Engineer: The target is a DUF386 domain-containing protein from Bacillota.

Target sequence: MYFDNLNNLTPNDISHFADGIAKCLNYAKNNDLASFPCGHYEIDGDNVYLNIMEFETVPVEEKGWEAHRRFLDIHFILKGAEQIDVNFTPNMKPLNYLEANDFETFSGTANGTIFLKENDFLICYPTDAHRPGIAPEKPERIKKAMFKVAI

Starting minibinder: MKPRTERLEDYEIIFEGNEALVVDLRNGSFALKISLYDDGSFKFIEYGSYYVDEEIREEVAKRLREFVEELKK

In silico complex, binder last:
């Protein structure tokens, strides 16, 4: 997994990421995503895309653990704050795998906790189990870009 | 027992055992899992950055109870 703020990255820094990730980070630098309507946006067809969404964060006990086998995630905060708990899939107990949706669920405990604010991003690779959407304190409505990159 | 798939508005619901898995058909996202316990209570777990309306949650919970009762026959 990789955690940073987009404003800490130069064009040269971005060029060292894998091509699909670099496309996403450049897309975020070149567009005011916070002003985009919620919806689906393609960067490179079905291989590199994003969803812009607004939702209310909730207490940790209402959120589940997930990972994806065929895509990596880039969680990008546009407005507000999000807590994402993390671990690695070998440390987790697998529950369900929805193959058609590339969605695996788990039970377990956090090995780490990440607090994201505006322009923070977290890259979750297939072995990065994550529990997103958690309110750091009080529930609040946040805006987020969820990038997907095919592996 | 085979999973049973049903449609509710823009959601697909997959019933298996004592659980219902809710998928948003507009984007294919797994949104919610509902579990029915032996004491008749439900547990709701949200996934990803997504929220399922209370009315949908209630209808899925109702259908899950019916599904579980069918399995007992």
């Amino acid at each position: 997994m990789y955690f940073d703020n987009l404003n800490n990255l130069t064009p040269n820094d971005i060029s060292h990421f894998a091509d699909g990730i670099a496309k996403c980070l450049n897309y975020a630098k070149n567009n005011d995503l916070a002003s985009f309507p919620c919806g689906h946006y393609e960067i490179d067809g079905d291989n590199v895309y994003l969803n812009i969404m607004e939702f209310e964060t909730v207490p940790v006990e209402e959120k589940g653990w997930e990972a994806h086998r065929r895509f990596l995630d880039i969680h990008f905060i546009l407005k507000g704050a999000e807590q994402i708990d993390v671990n690695f899939t070998p440390n987790m107990k697998p529950l369900n795998y929805l193959e058609a949706n590339d969605f695996e669920t788990f039970s377990g405990t956090a090995n780490g906790t990440i607090f994201l604010k505006e322009n923070d991003f977290l890259i979750c690779y297939p072995t990065d189990a994550h529990r997103p959407g958690i309110a750091p304190e009080k529930p609040e409505r946040i805006k987020k870009a969820m990038f997907k990159v095919a592996i | 027992m085979k999973p049973r798939t049903e449609r509710l508005e823009d959601y697909e619901i997959i019933f298996e055992g004592n659980e219902a898995l809710v998928v948003d058909l507009r984007n294919g996202s797994f949104a919610l899992k509902i579990s029915l316990y032996d004491d008749g209570s439900f547990k709701f777990i949200e996934y990803g950055s997504y929220y399922v309306d209370e009315e949908i949650r209630e209808e899925v919970a109702k259908r899950l109870r019916e599904f579980v009762e069918e399995l007992k026959k």

Analyst: All structures and effects on binding discussed here are computer predictions, not laboratory measurements.

Engineer: Does V23I/E46D/G48Y improve binding to the target?

Analyst: No, predicted binding is far worse, and the candidate has no reliable placement on the target. In the starting binder, Val23 only grazes the target, but Glu46 makes backbone hydrogen bonds with target Glu62 and Gly64, and Gly48 with target Lys63 and Glu66. A tyrosine may not fit where glycine brings the backbone so close, though any of the substitutions could be responsible. The starting design remains the template.

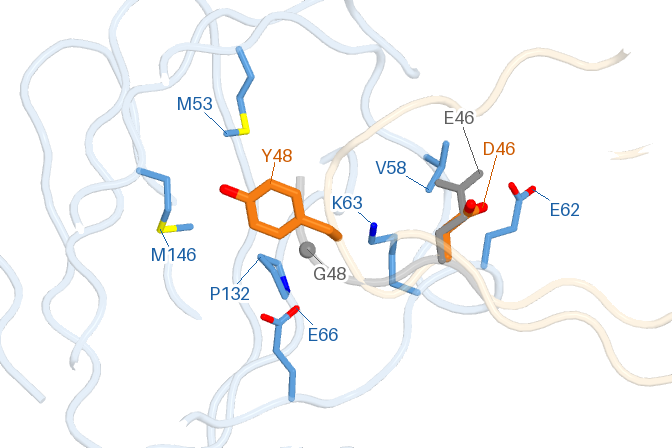
E46D and G48Y near target Glu62, Lys63 and Glu66, with old side chains in gray, new ones in orange and target residues in blue. In every panel, a dashed line is a polar contact in that particular model; a bond that most other predictions lack is treated as absent in the text.

Engineer: How would you categorise G28N/F30I: affinity-enhancing, affinity-reducing or affinity-neutral?

Analyst: Affinity-enhancing, in the prediction. Binder Gly28 offers only a backbone hydrogen bond to target Asn101. Asparagine adds an amide side chain, which rests against Asn101 and hydrogen-bonds to it and to the backbone of target Ala100. Ile30 keeps the phenylalanine's contacts with target Leu98 and Phe103 but gives up Thr105. Binder Ile14 and Leu21 also settle against target Leu98 and Asn96, respectively. The new polar bonds plausibly help, although neither substitution is isolated. This becomes the template.

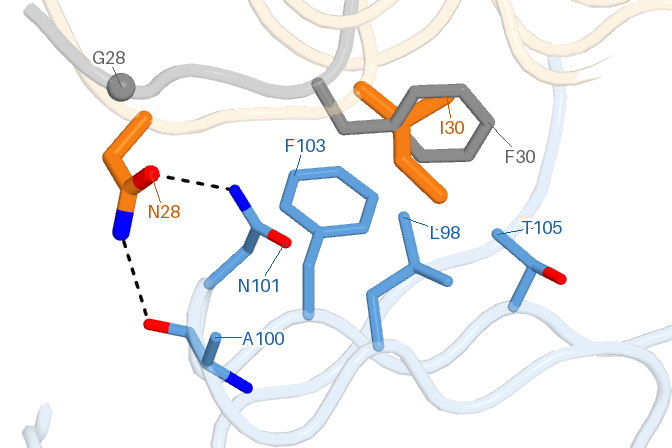
G28N and F30I with target Leu98, Ala100, Asn101, Phe103 and Thr105.

Engineer: Evaluate the effect of K33I/E46D on affinity.

Analyst: Predicted affinity decreases. Binder Lys33 brushes target Leu95 and Asn96, whereas isoleucine makes no lasting contact. Asp46 keeps the backbone bonds and the like charge near target Glu62, but the shorter side chain no longer lies against target Lys63. Binder Ile30 gains target Asn101, while Ile14, Leu21 and Ser29 lose their packing. The looser fit may explain the decline, and the template stays.

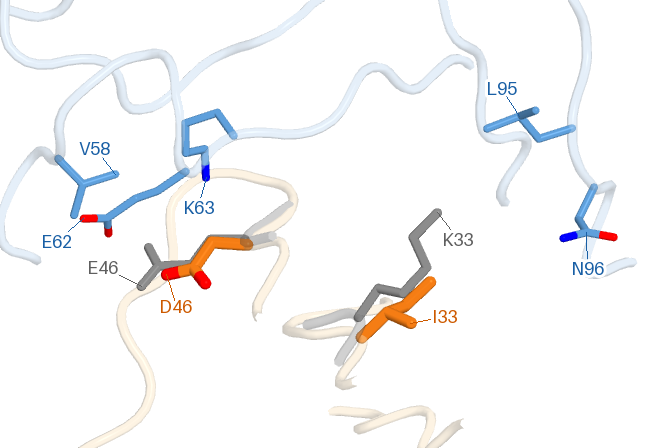
K33I and E46D with target Glu62, Lys63, Leu95 and Asn96.

Engineer: Could you help me understand how E46Y/Y47K affects recognition of the target?

Analyst: Recognition suffers badly in the model, which finds no dependable bound arrangement. The template's Tyr47, in the loop just after the strand carrying Glu46, lies against target Gly64, Trp65, Phe103 and Thr105. Lysine probably suits that partly aromatic surface poorly, being flexible and charged, but the bulky ring at binder position 46 could also interfere. Neither is kept.

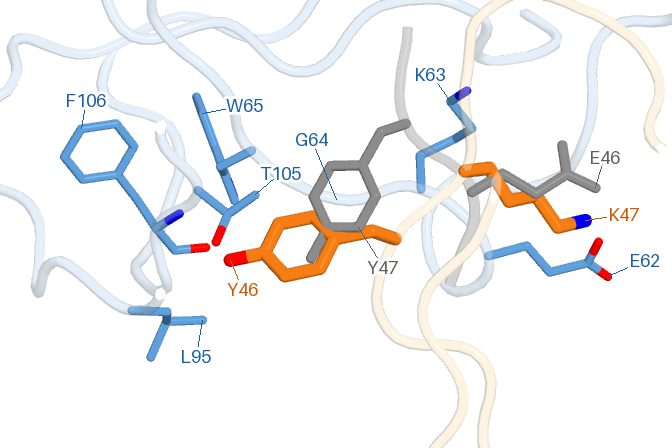
E46Y and Y47K laid onto the template's pose, near target Glu62, Lys63, Gly64, Trp65 and Thr105.

Engineer: Does F44K/S49L reduce the binder's affinity?

Analyst: Yes, computed affinity falls sharply, with no convincing complex. Binder Ser49 fits against target Met53 and Phe55 and hydrogen-bonds to target Lys144. Leucine is larger and lacks the hydroxyl for that bond. Binder Phe44 hardly reaches target Glu62, so a lysine there might instead disturb the binder's own fold. The two possibilities can't be separated, and the template is unchanged.

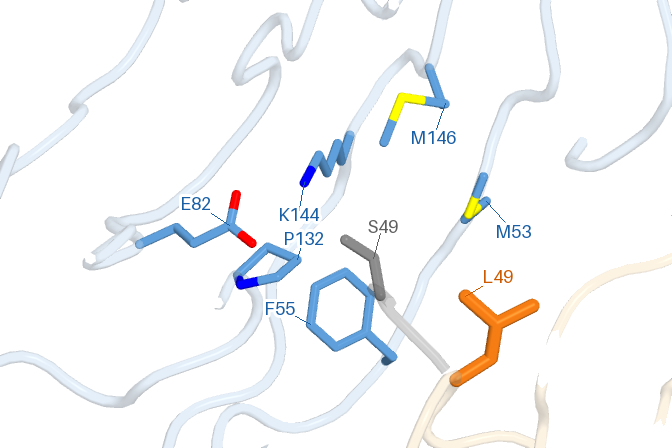
S49L laid onto the template's pose, near target Met53, Phe55 and Lys144.

Engineer: Does F44I/E46Y/G48A improve binding?

Analyst: No, it is predicted to make binding much worse, again without a trustworthy placement. The substitutions shrink binder residue 44 and add bulk at 46 and 48, whose backbones bond to the target's stretch from Glu62 to Glu66. Even alanine's methyl might crowd the loop or restrict a shape that glycine allows. However, Tyr46 also appears in an earlier candidate that fares as poorly, so the cause is uncertain. All are dropped.

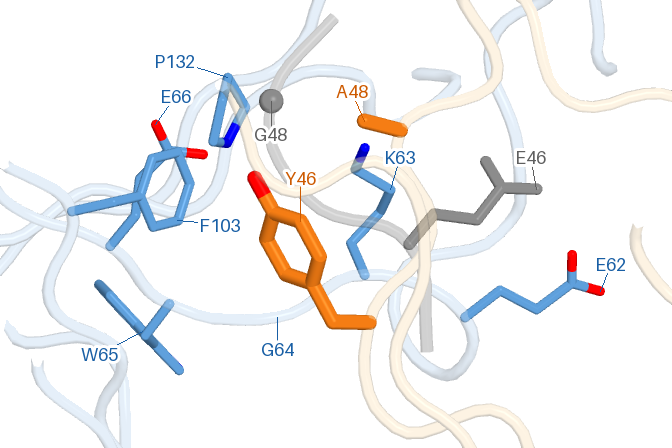
E46Y and G48A laid onto the template's pose, near target Glu62, Lys63, Gly64 and Glu66.

Engineer: Categorise Y47E for me.

Analyst: Strongly affinity-reducing, as modelled. This substitution alone leaves the binder without a credible bound position. It swaps the ring lying against target Trp65 and Phe103 for a carboxylate, which suggests that this site needs a broad, uncharged surface. The template keeps Tyr47.

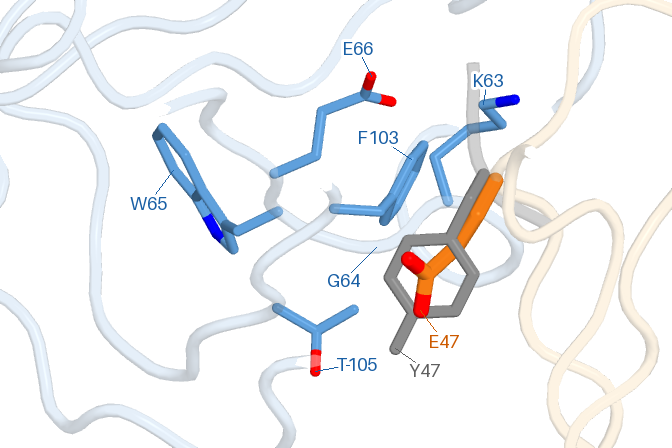
Y47E laid onto the template's pose, near target Gly64, Trp65, Phe103 and Thr105.

Engineer: What does L21V/I30M/E46S do to affinity?

Analyst: It has no discernible effect on predicted affinity. Binder Val21 loses leucine's contact with target Asn96 and only skims Leu98, which binder Ile14 stops packing against. The longer Met30 reaches target Thr105 as well as Leu98 and Phe103. Ser46 removes the like charge beside target Glu62 and keeps both the backbone bonds and the Lys63 contact, so those bonds evidently don't require glutamate. Gains and losses may cancel, and the template stands.

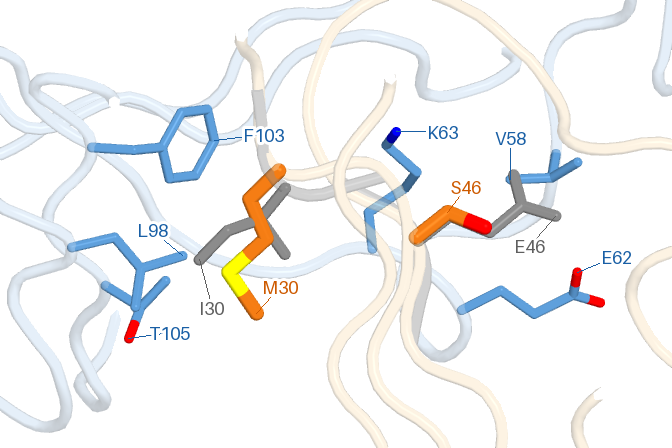
I30M and E46S with target Glu62, Lys63, Leu98, Phe103 and Thr105.

Engineer: I wonder how Y47F/Y50F affects recognition.

Analyst: Modelled recognition looks essentially the same. Binder Phe47 covers the same target residues as tyrosine, suggesting that the ring matters more than the hydroxyl. Binder Phe50 meets target Met53, where Tyr50 has no persistent contact, but the pair brings no net benefit and isn't carried forward.

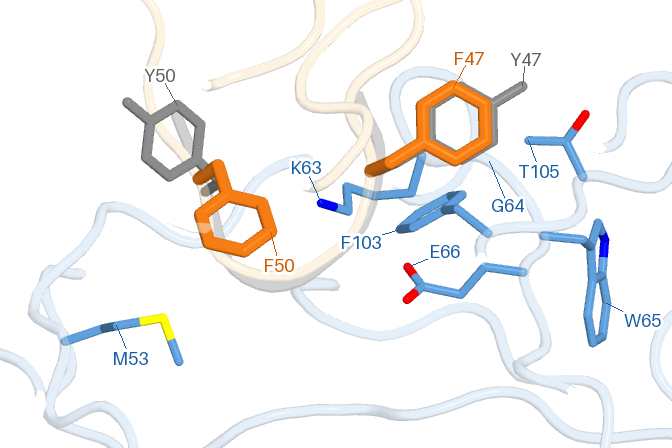
Y47F and Y50F with target Met53, Gly64, Trp65, Phe103 and Thr105.

Engineer: Does E46D/Y47F reduce affinity?

Analyst: Yes, the prediction is that affinity decreases. Both binder residues keep their target partners, so the contacts don't explain it. Phe47 is tolerated in the previous candidate, while every candidate with Asp46 has declined. Aspartate is therefore the likelier cause, perhaps because it holds the charge closer to the paired backbones and generally suits strands poorly. The template stays.

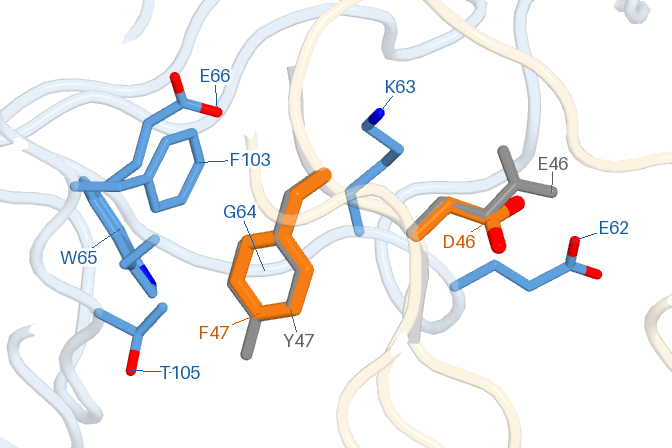
E46D and Y47F with target Glu62, Lys63, Gly64, Trp65 and Phe103.

Engineer: Does N28F/F44L improve binding?

Analyst: No, computed binding is far worse. Phenylalanine can't reproduce binder Asn28's side-chain bonds to target Ala100 and Asn101, and only a backbone bond to Asn101 remains. Binder Leu21 also loses target Asn96. Leu44 grazes target Glu62 just as Phe44 does. Losing the amide is a plausible cause, but every candidate replacing Phe44 has also fared very badly. Both substitutions are discarded.

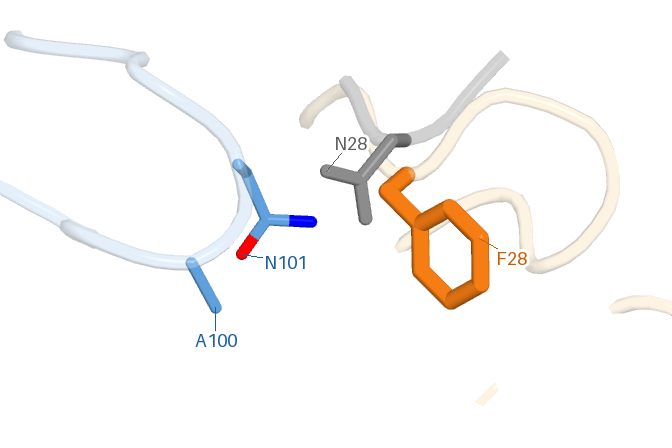
N28F with target Ala100 and Asn101.

Engineer: Which category fits I30P/Y47L/S49A?

Analyst: Affinity-reducing, by prediction. Of the tyrosine's target partners, binder Leu47 retains only Phe103. Ala49 still touches target Phe55 but loses Met53 and the hydrogen bond to Lys144. Pro30 keeps target Leu98 and Phe103 and adds Asn101, though proline can distort a strand, and binder Ile14, Leu21 and Ser29 lose their packing. The smaller loop residues seem to fill their sites less well, but no one substitution can be blamed. The template is retained.

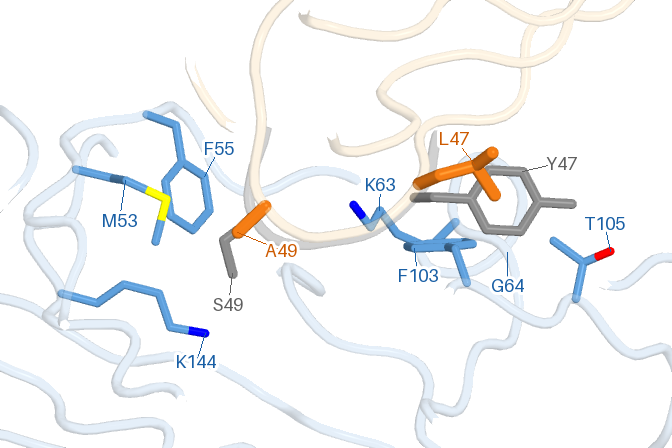
Y47L and S49A with target Met53, Phe55, Gly64, Phe103, Thr105 and Lys144.

Engineer: Evaluate the effect of I14T on affinity.

Analyst: Affinity is expected to decrease. Binder Ile14, on the second strand, leans on target Leu98. The smaller, more polar threonine doesn't hold that contact, and binder Leu21 slips off target Asn96. A hydrophobic side chain here may help seat this face of the binder, so Ile14 stays.

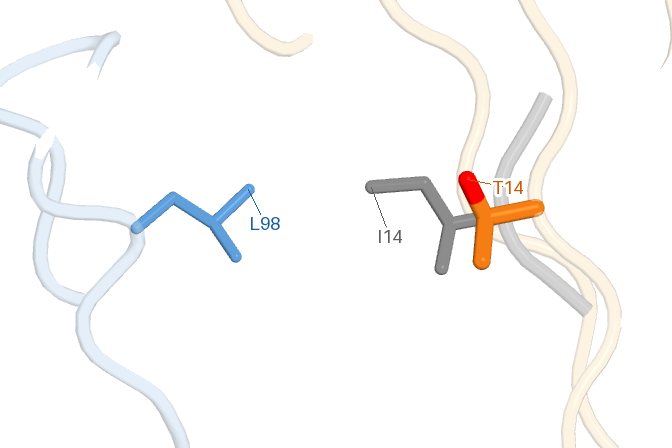
I14T with target Leu98.

Engineer: Help me understand the effect of I30L on recognition.

Analyst: Predicted recognition improves. Binder Leu30 touches target Leu98 and Phe103 just as isoleucine does, while binder Ile14 and Ser29 actually lose their packing, so the contacts don't account for the gain. Leucine branches farther from the backbone and may fit this hydrophobic patch more comfortably. This is the new template.

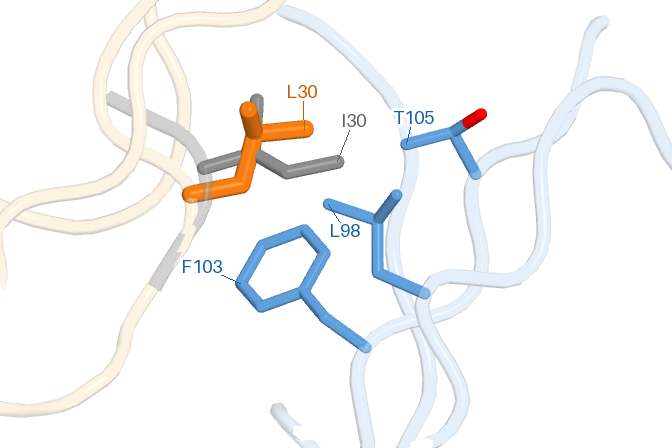
I30L with target Leu98, Phe103 and Thr105.

Engineer: Does S29E/E46L/Y51S reduce affinity?

Analyst: No, modelled affinity increases. Binder Ser29 only grazes target Phe103, whereas glutamate lies against it and forms a salt bridge with target Lys148. Leu46 preserves the backbone bonds, removes the like charge near target Glu62, and trades target Lys63 for hydrophobic Val58. Ser51 lightly touches target Phe55 and Glu56, where tyrosine has no stable contact. Binder Asn28 adds a backbone bond to target Asn101, while Leu30 loses target Leu98. The salt bridge and the Val58 contact are both plausible contributors, and all three substitutions enter the template.

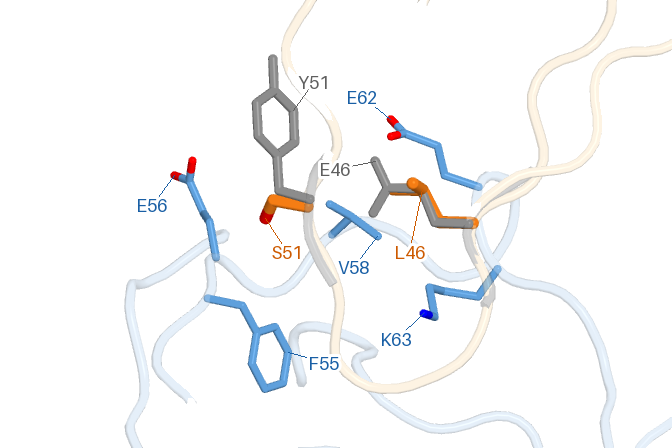
E46L and Y51S with target Phe55, Glu56, Val58, Glu62 and Lys63.

Engineer: Does L21F/R26F improve binding?

Analyst: Yes, according to the prediction. Binder Phe21 meets target Asn96 and Leu98, as leucine does in the template, but with a broader side chain. In a binder loop, Arg26 has no sustained contact, whereas Phe26 rests on target Gly39 and His40. Binder Tyr50 also gains target Met53. The rings probably cover more of the target, though their separate shares are unknown. Both are carried forward.

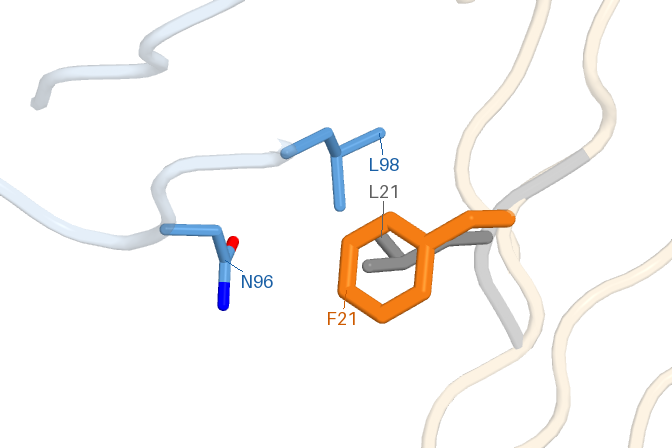
L21F with target Asn96 and Leu98.

Engineer: Which design is best overall?

Analyst: That last candidate, which carries L21F/R26F/G28N/S29E/F30L/E46L/Y51S relative to the start. Its predicted binding is far better than the starting design's, and its interface is modelled with confidence.

Final sequence: MKPRTERLEDYEIIFEGNEAFVVDLFNNELALKISLYDDGSFKFILYGSYSVDEEIREEVAKRLREFVEELKK

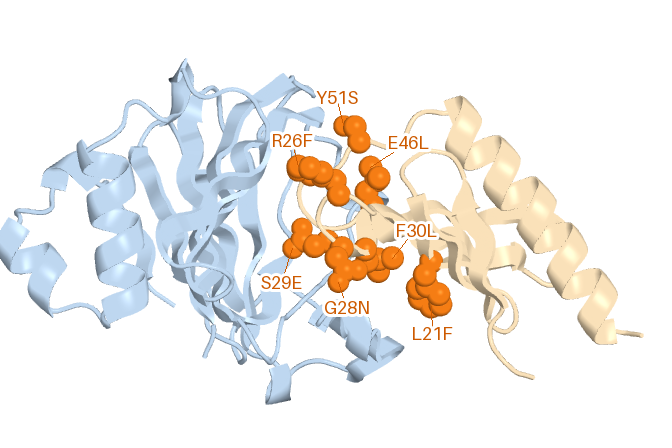
The whole final complex, with the target in pale blue, the binder in pale orange and side chains that differ from the start as orange spheres.

Engineer: What does this target want from a binder?

Analyst: The predictions favor an interface built around binder positions 46 to 49. The backbones of 46 and 48 bond to the target's Glu62 to Glu66 stretch, with leucine at 46 reaching Val58 and glycine kept at 48. Position 47 needs an aromatic ring against target Trp65 and Phe103, and a small serine at 49 fits target Met53 and Phe55 while bonding to Lys144.

Elsewhere on the binder, they favor asparagine at 28 for target Ala100 and Asn101, glutamate at 29 for target Lys148, and leucine at 30 for target Phe103. Phenylalanines at 21 and 26 cover target Asn96 and Leu98, and Gly39 and His40, respectively, and isoleucine is preferred over threonine at 14. Of these preferences, only those at 14, 30 and 47 have support from single substitutions.

The clearest thing to avoid is a negative charge at 47. Combined substitutions also argue against lysine or leucine there, aspartate or tyrosine at 46, added bulk at 48 or 49, phenylalanine at 28, and replacing Phe44.